# Exploring a minibinder against a DUF1801 domain-containing protein

The binder covers a patch of helix, strand and loop on its target, a DUF1801 domain-containing protein, where hydrophobic and aromatic side chains lie among positively charged ones.

Target sequence: MAVAEKLSVVDIYMDRLQHGRKAEIETLRHLILDAVPGLDEAIKWNAPSFGLGDDRLTMRIHPGDRLQLILHRGAKAGADDFFRFEDPDRIIAWAAPDRGVVTFKDAADLKEKSDVLPEILRRWVACTTR

Starting 86-residue minibinder: QNPYVQNEEELLEQINALEKDMKDFLKNSIKVPYAELYYELYKEQYDLIVKAYKSFSKKSKEIDKRLKEAKKMLKEILKELKKKKQ

Co-folded model of the target and the binder:
Amino acid sequence: MAVAEKLSVVDIYMDRLQHGRKAEIETLRHLILDAVPGLDEAIKWNAPSFGLGDDRLTMRIHPGDRLQLILHRGAKAGADDFFRFEDPDRIIAWAAPDRGVVTFKDAADLKEKSDVLPEILRRWVACTTR
Amino acid sequence: QNPYVQNEEELLEQINALEKDMKDFLKNSIKVPYAELYYELYKEQYDLIVKAYKSFSKKSKEIDKRLKEAKKMLKEILKELKKKKQ
Repeated sequence: MAVAEKLSVVDIYMDRLQHGRKAEIETLRHLILDAVPGLDEAIKWNAPSFGLGDDRLTMRIHPGDRLQLILHRGAKAGADDFFRFEDPDRIIAWAAPDRGVVTFKDAADLKEKSDVLPEILRRWVACTTR
Repeated sequence: QNPYVQNEEELLEQINALEKDMKDFLKNSIKVPYAELYYELYKEQYDLIVKAYKSFSKKSKEIDKRLKEAKKMLKEILKELKKKKQ
């Protein structure tokens, strides 16, 4: 069944998605999957979401032309008061020690952040998925 | 605790997006391939919103009303999908 085997839930969601930055969302999606092989992807919070067993990276794409990536620990959020994550490139806005937001203002901003984002995502998933 | 949605404004944004998607689906897309999958996605989003709302210390009459409306729309989608299977 070629269609079923080649289409994920996220593929089906993206096909129907009406969003002015749809191409950028697909770019970010593929960057995430390439950076951290073996991630599960699903739709959570009306957006692509990625993790290992539990979600760790969830896009925020509504309302309007919003495009953000939320770094979080799912069910383990807030469980470790000593949790710290280094962001030497300063592209993450922290709402809590274990909840960060990367905002992509436009396509040029996405391209610029794509240079450092894969390494950041690998470290995030590695240190939050035990 | 909810790591994605932290306040009423963010929750309302998610409700608005869900309602918009469901309205568009009922109007334009009930006949598309994978229609039952979209119901499952909307139901999961609704359940996530309800779970997040339950974690808030204060309840809101506006959110209560909006969730009732969204649930009604979910039921309408399911009913329309069952008609197409027959």

All structures and outcomes here are computed predictions rather than laboratory measurements. Each mutant is made from, and compared with, the reference, meaning the best design so far. Substitutions are always in the binder.

## Mutant 1

Q: Does p.Glu13Tyr give a better, worse or equivalent binder?

A: A worse binder, by prediction. Glu13, in the binder's first helix, rests against target Pro63 and forms a salt bridge with target Arg66. Tyrosine lacks the charge for that bridge, a plausible cause, though the mutant cannot be placed reliably.

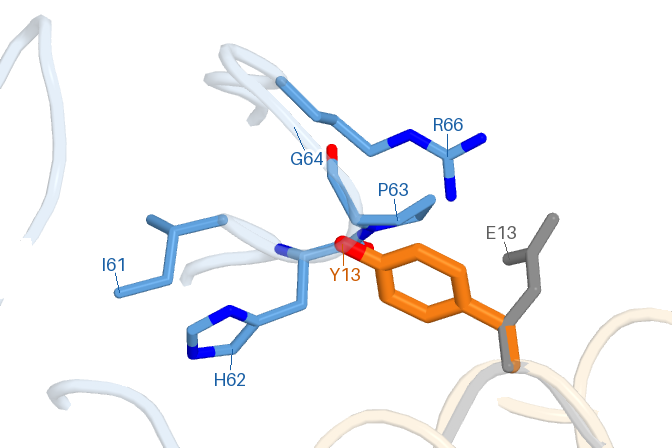
Overlaid on the earlier pose, p.Glu13Tyr appears with the old side chain gray, the new one orange, and target residues, including Pro63 and Arg66, blue. Dashes in these pictures mark polar contacts in a single prediction; the text goes by what most predictions agree on, which may be fewer bonds.

## Mutant 2

Q: What does p.Glu13Ser do to affinity for the target?

A: It reduces predicted affinity. Short, neutral serine keeps no lasting contact with target Pro63 or Arg66. The binder's N-terminal loop suffers too: Pro3 leaves target Gly74, and Tyr4 loses hydrogen bonds to target Met59 and Arg60.

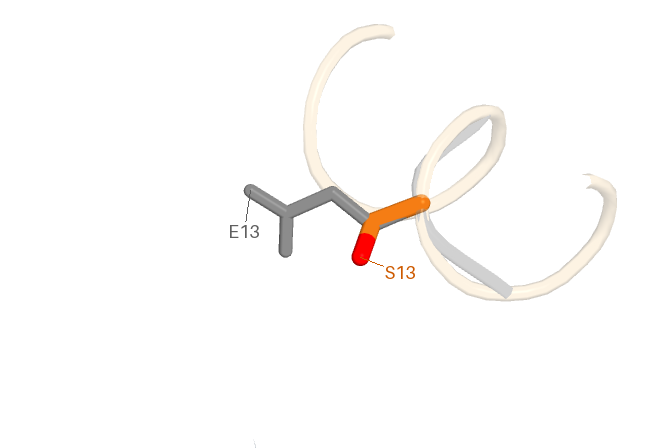
The p.Glu13Ser site, with the old binder overlaid on the new pose and no target residue near enough to draw.

## Mutant 3

Q: Should I expect p.Gln45His to leave binding intact, or change it?

A: Expect a change for the better, making this the new reference. In the binder's second helix, Gln45 touches target Trp45 and hydrogen-bonds to the backbone of target Trp45 and Asn46. Histidine instead lies against both residues, suggesting that the ring's fit outweighs the lost bonds.

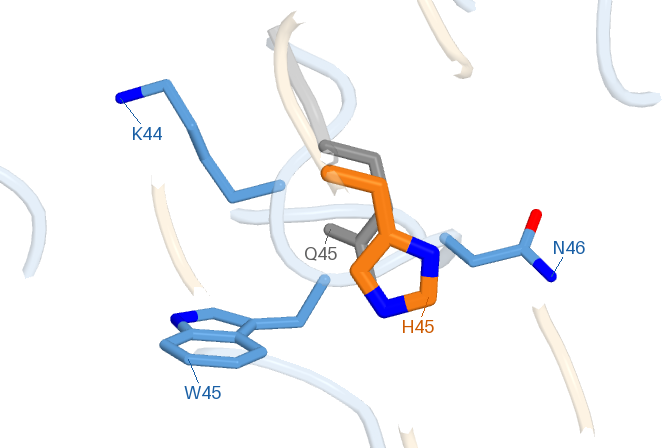
The p.Gln45His site beside target Lys44, Trp45 and Asn46.

## Mutant 4

Q: Is p.Glu13Val + p.Leu48Thr likely to make the binder stickier?

A: No, it is predicted to be far less sticky. Valine cannot keep the salt bridge to target Arg66, and threonine replaces a second-helix leucine that covers target Lys44 and Trp45. Either could matter, but no dependable bound arrangement emerges.

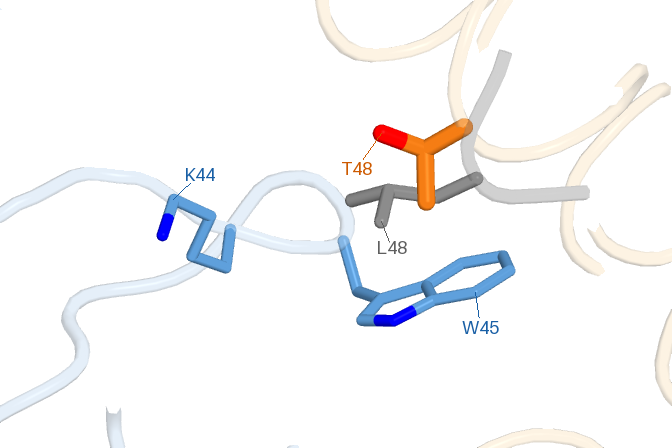
The p.Leu48Thr site beside target Lys44 and Trp45.

## Mutant 5

Q: What does p.Ala17Arg + p.Leu37Arg do to the interaction?

A: It loosens the modelled interaction. Binder position 17, in the first helix, still touches target His62. In the second helix, Arg37 keeps leucine's contact with target Ile12 but loses Val9, and its charge may suit that hydrophobic patch poorly. Binder Leu41 gains target Tyr13, while binder Glu10 loses its salt bridge to target Arg60.

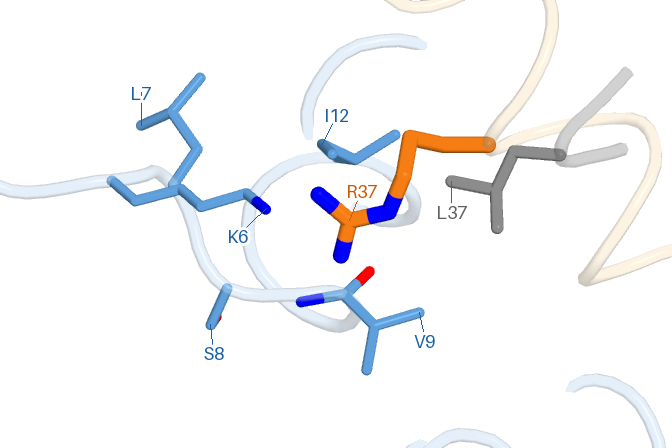
The p.Leu37Arg site near target Leu7, Val9 and Ile12.

## Mutant 6

Q: With p.Tyr34Phe + p.Leu37Arg, would the complex be more or less stable?

A: Less stable, as computed. Phe34, in a binder loop, retains target Ile12 and adds Leu7, while Arg37 again loses target Val9. The repetition casts suspicion on arginine, although it is never tested alone.

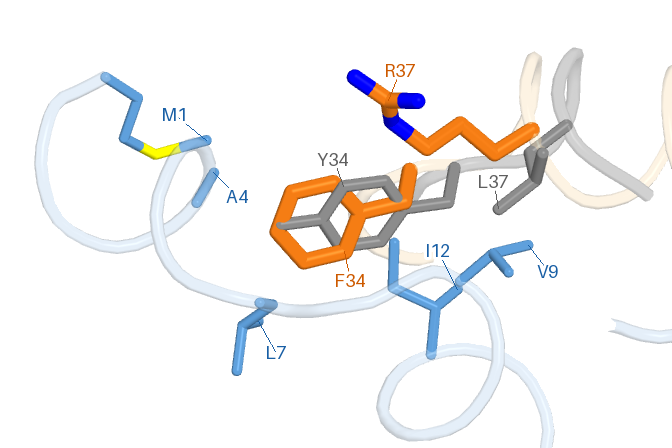
The p.Tyr34Phe + p.Leu37Arg sites with target Leu7, Val9 and Ile12.

## Mutant 7

Q: Is the binder with p.Ala17Thr + p.Tyr34His better, worse or equivalent?

A: It is predicted to be better, and both substitutions join the reference. Thr17 meets target His62 and His34 meets target Ile12, just as their predecessors do. These contacts do not explain the gain, and neither substitution can be credited separately.

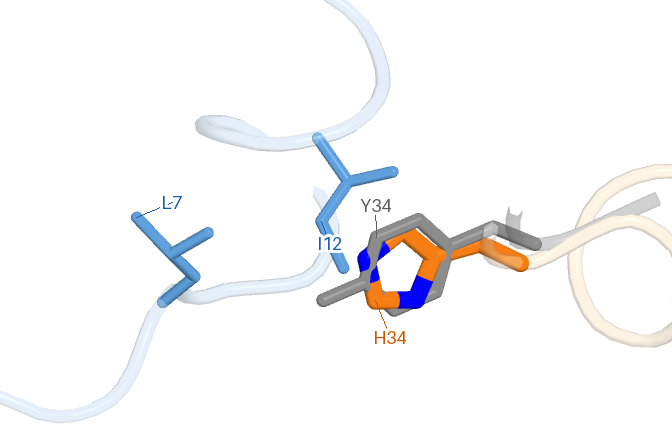
The p.Tyr34His site beside target Leu7 and Ile12.

## Mutant 8

Q: A basic question, but what does p.Gln6Val + p.Glu13Val do to affinity?

A: It reduces computed affinity. Gln6, in the binder's N-terminal loop, leans on target Arg99, which valine only grazes. Val13 touches target Pro63 but gives up the Arg66 salt bridge. Binder Glu10 picks up that arginine, apparently without compensating fully, and binder Tyr4 loses a hydrogen bond to target Arg60.

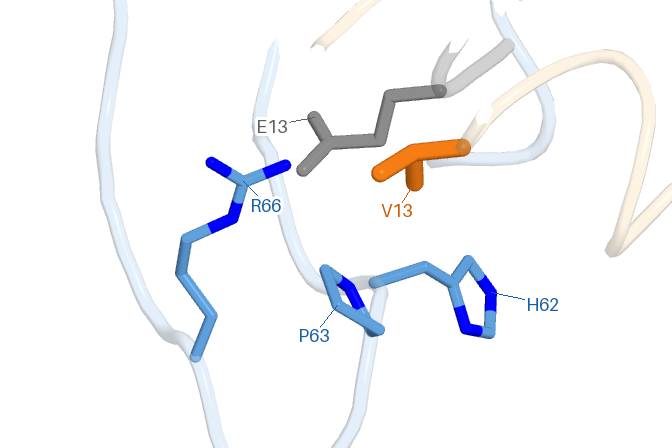
The p.Glu13Val site with target His62, Pro63 and Arg66.

## Mutant 9

Q: Should I expect p.Glu13Ala + p.Ile49Leu to preserve binding, or change it?

A: Expect a large change for the worse. Leu49, in the second helix, engages target Trp45 more fully than isoleucine does. However, Ala13 has no stable partner, and binder Tyr4 loses a hydrogen bond to target Arg60. The missing bridge to target Arg66 is again a plausible contributor.

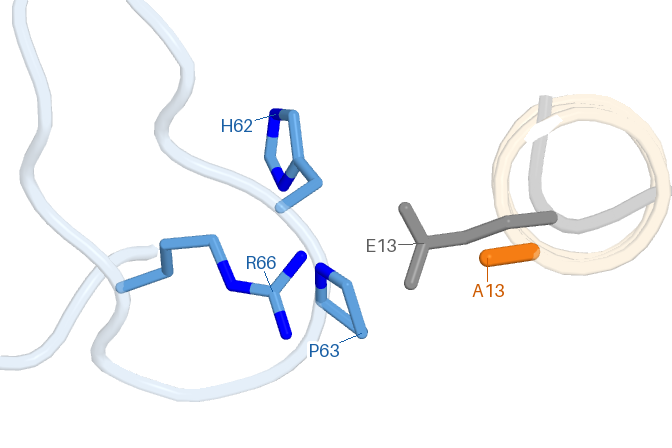
The p.Glu13Ala site with target His62, Pro63 and Arg66.

## Mutant 10

Q: Is p.Gln14Glu likely to make the binder stickier toward the target?

A: No, far less sticky in the prediction. Both side chains reach from the first helix to target Trp45, so the contacts leave the drop unexplained. Because their shapes are similar, the cost of partly burying a charge against the ring is one possibility.

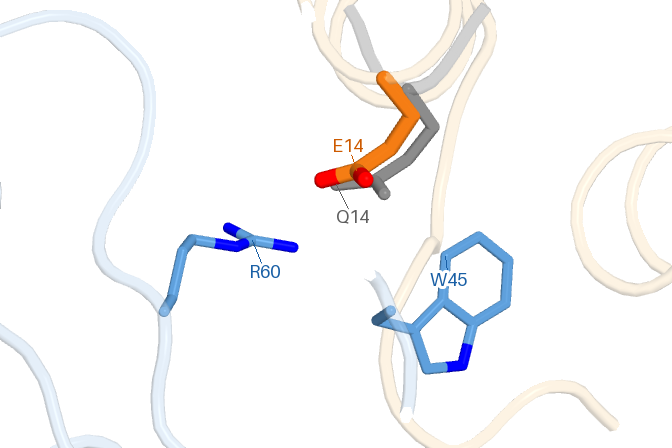
The p.Gln14Glu site beside target Trp45 and Arg60.

## Mutant 11

Q: What happens to the interaction with p.Ser29Trp + p.Leu41Lys?

A: It is predicted to loosen greatly. In a binder loop, Trp29 forfeits serine's hydrogen bond to target Arg16 and finds no steady replacement. In the second helix, Lys41 trades hydrophobic contact with target Ile43 for glancing contact with Tyr13 and Asn46, probably a poor exchange. Binder Tyr4 and Tyr38 also lose hydrogen bonds.

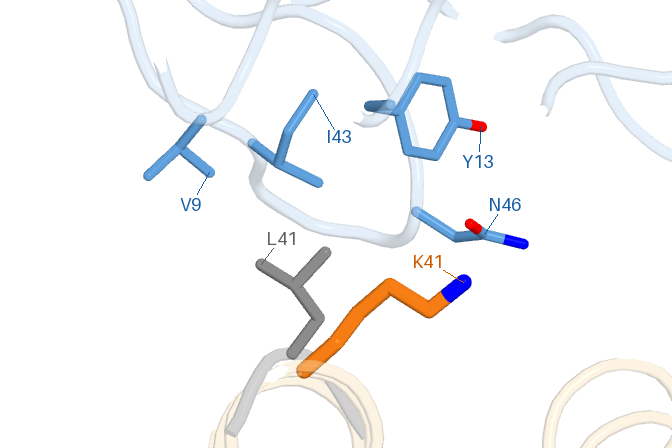
The p.Leu41Lys site among target Val9, Tyr13, Ile43 and Asn46.

## Mutant 12

Q: If p.Val5Gln + p.Glu44Leu went into the binder, would the complex be more or less stable?

A: Much less stable, by prediction. In the reference, loop residue Val5 touches target Trp45, and second-helix Glu44 lies against target Lys44. Losing a hydrophobic partner for the ring or a negative charge near the lysine could hurt, but the mutant's placement is too uncertain to tell.

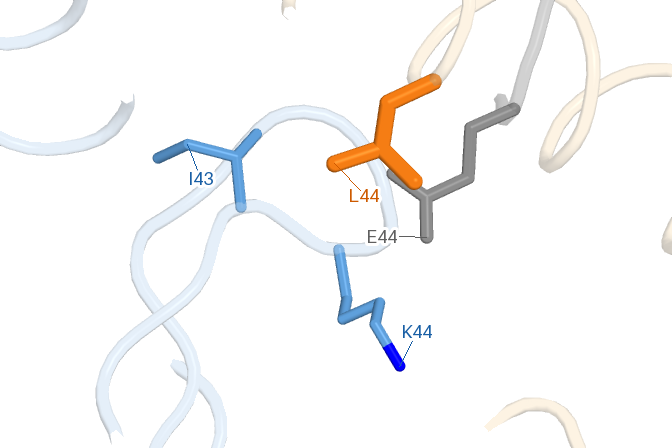
The p.Glu44Leu site beside target Ile43 and Lys44.

## Mutant 13

Q: How does p.Asn2Ser + p.Pro3Arg rate: better, worse or equivalent?

A: A far worse predicted binder. Asn2 only brushes target Trp45, but Pro3 nestles against target His72 and Gly74 while its backbone hydrogen-bonds to Arg99. Neither replacement holds a contact. The binder shifts, and its His34 and Tyr38 leave target Ile12. Proline's rigidity may help position the loop.

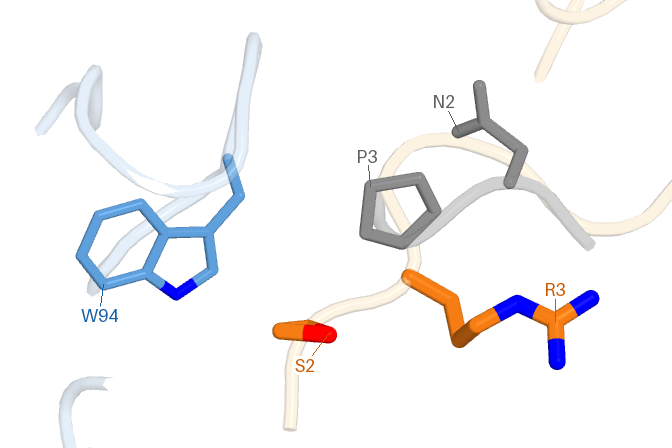
The p.Asn2Ser + p.Pro3Arg sites near target Trp94, with the old binder overlaid on the new pose.

## Mutant 14

Q: What does p.Gln6Trp + p.Thr17Leu do to affinity?

A: It sharply reduces predicted affinity. Leu17 still meets target His62, but Trp6 loses target Arg99. Binder Pro3 also leaves target His72, and binder Tyr4 loses hydrogen bonds to target Met59 and Arg60. The bulky tryptophan may unsettle this loop, though leucine could contribute.

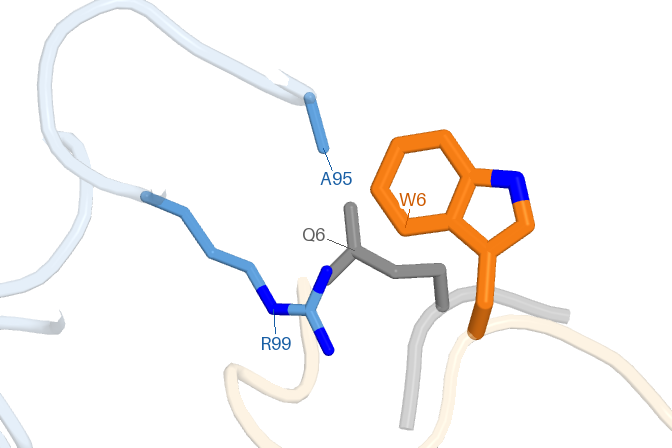
The p.Gln6Trp site near target Ala95 and Arg99.

## Mutant 15

Q: Should I expect p.Asp21Phe + p.Phe25Met to leave binding intact, or change it?

A: Expect a change for the better; both first-helix substitutions enter the reference. Position 21 exchanges a hydrogen bond to target Asn46 for packing against target His62, while position 25 has no persistent contact before or after. Binder Tyr38 swaps target Ile12 for Tyr13. The new contact between rings may help, but its effect is not isolated.

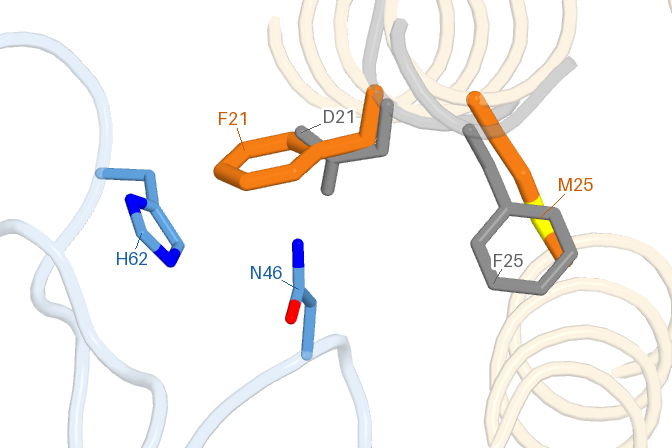
The p.Asp21Phe + p.Phe25Met sites with target Asn46 and His62.

## Mutant 16

Q: Is p.Tyr4Asp + p.Leu41Ile likely to make the binder stickier?

A: No, it is expected to be less sticky. Tyr4 fits against target Trp45, Thr58, Arg60 and Ile70 and hydrogen-bonds to the Met59 backbone. Aspartate retains its own backbone's bonds and adds a hydrogen bond to target Trp45, but loses the Met59 bond and the packing with Arg60 and Ile70, probably through its smaller size. Ile41 keeps target Ile43. Binder Glu44 gains a salt bridge while Glu10 loses its own.

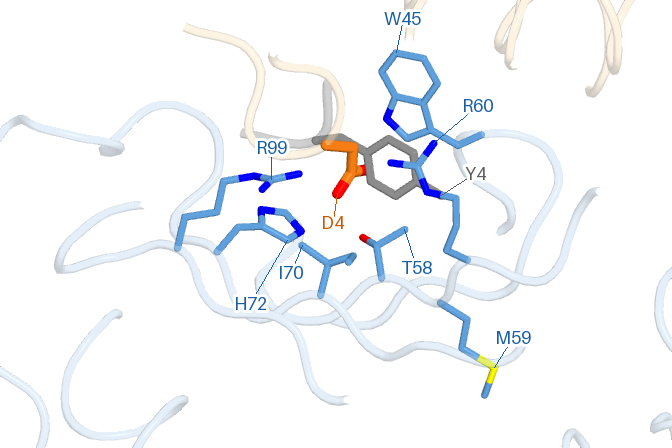
The p.Tyr4Asp site among target Trp45, Thr58, Met59, Arg60 and Ile70.

## Mutant 17

Q: What does p.Tyr38Trp do to the interaction?

A: It greatly loosens the modelled interaction. Tyr38, in the second helix, sits against target Tyr13 and Arg16. The mutant docks differently, with Trp38 against target Ala95, Arg99, Gly100 and Val101, suggesting that the larger ring fits the original site poorly.

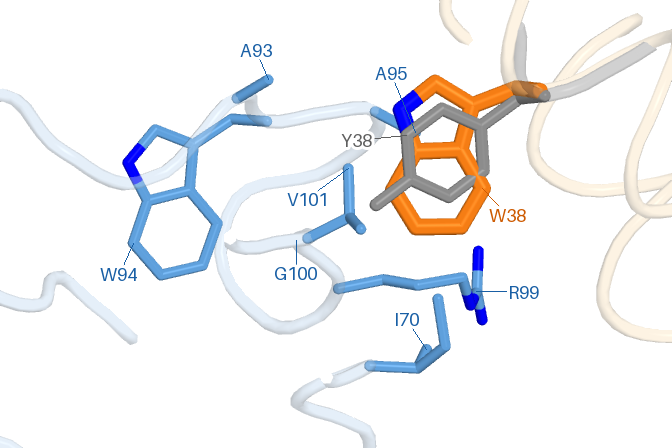
The p.Tyr38Trp site near target Ala95, Arg99, Gly100 and Val101, with the old binder overlaid on the new pose.

## Mutant 18

Q: Would p.Leu37Trp + p.Leu41Trp make the complex more or less stable?

A: Less stable, as modelled. Trp37 keeps target Val9 and Ile12, Trp41 extends beyond target Ile43 to Val9, Ile12 and Tyr13, and binder Glu44 gains a salt bridge to target Lys44. Yet binder Pro3, Tyr4 and Tyr38 each give up contact, so the added bulk may disturb the fit elsewhere.

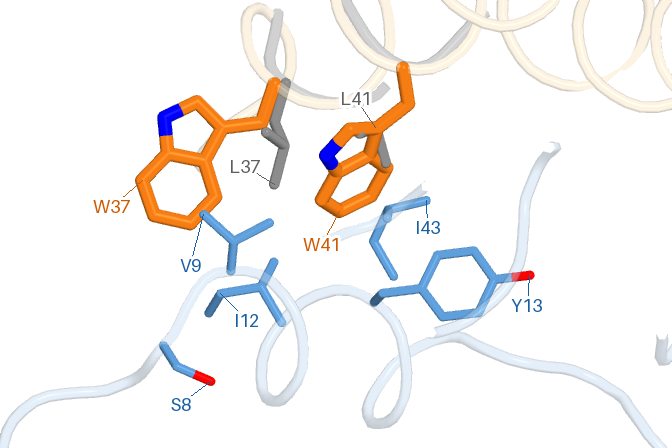
The p.Leu37Trp + p.Leu41Trp sites with target Val9, Ile12, Tyr13 and Ile43.

## Mutant 19

Q: Does p.Gln6Arg give a better, worse or equivalent binder?

A: About equivalent by prediction, so the reference keeps glutamine. Arginine also lies against target Arg99, and preserving that contact may offset the closeness of like charges.

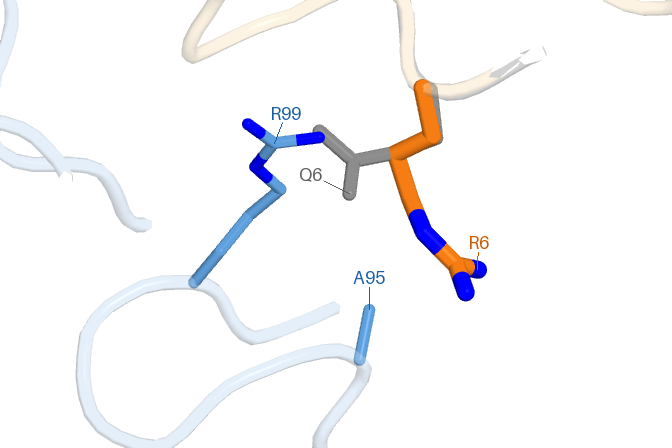
The p.Gln6Arg site near target Ala95 and Arg99.

## What this target wants from a binder

The best design is mutant 15, which carries p.Ala17Thr + p.Asp21Phe + p.Phe25Met + p.Tyr34His + p.Gln45His. It is predicted to bind far better than the starting design, with a confidently modelled interface.

Final sequence: QNPYVQNEEELLEQINTLEKFMKDMLKNSIKVPHAELYYELYKEHYDLIVKAYKSFSKKSKEIDKRLKEAKKMLKEILKELKKKKQ

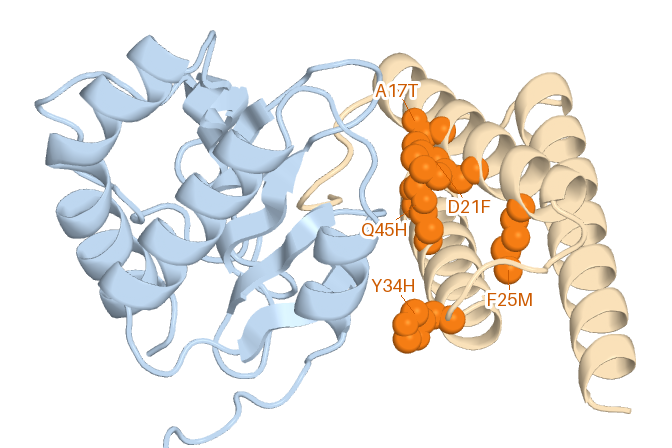
The final complex, with the target pale blue, the binder pale orange and side chains that differ from the start as orange spheres.

The predictions favor an N-terminal binder loop with Pro3 against target His72 and Gly74, and aromatic Tyr4 reaching target Met59, Arg60 and Ile70. Binder position 6 accepts glutamine or arginine. Target Trp45 is surrounded by binder Tyr4, Val5, Gln14, His45 and Leu48, where single substitutions support histidine at 45 and neutral glutamine at 14.

Along the first helix, they favor acidic Glu13 opposite target Arg66, since every mutant replacing it fares worse. Binder Glu10 pairs with target Arg60, and binder Thr17 and Phe21 meet target His62. Farther along, binder His34, Leu37, Tyr38 and Leu41 cover the target's helix and Ile43, with moderately sized hydrophobic side chains favored at 37 and 41.

The predictions argue against glutamate at binder position 14 and tryptophan at 38. With less certainty, because the substitutions come in pairs, they also disfavor replacing Pro3 or Tyr4 and placing positive charge or tryptophan at 37 or 41.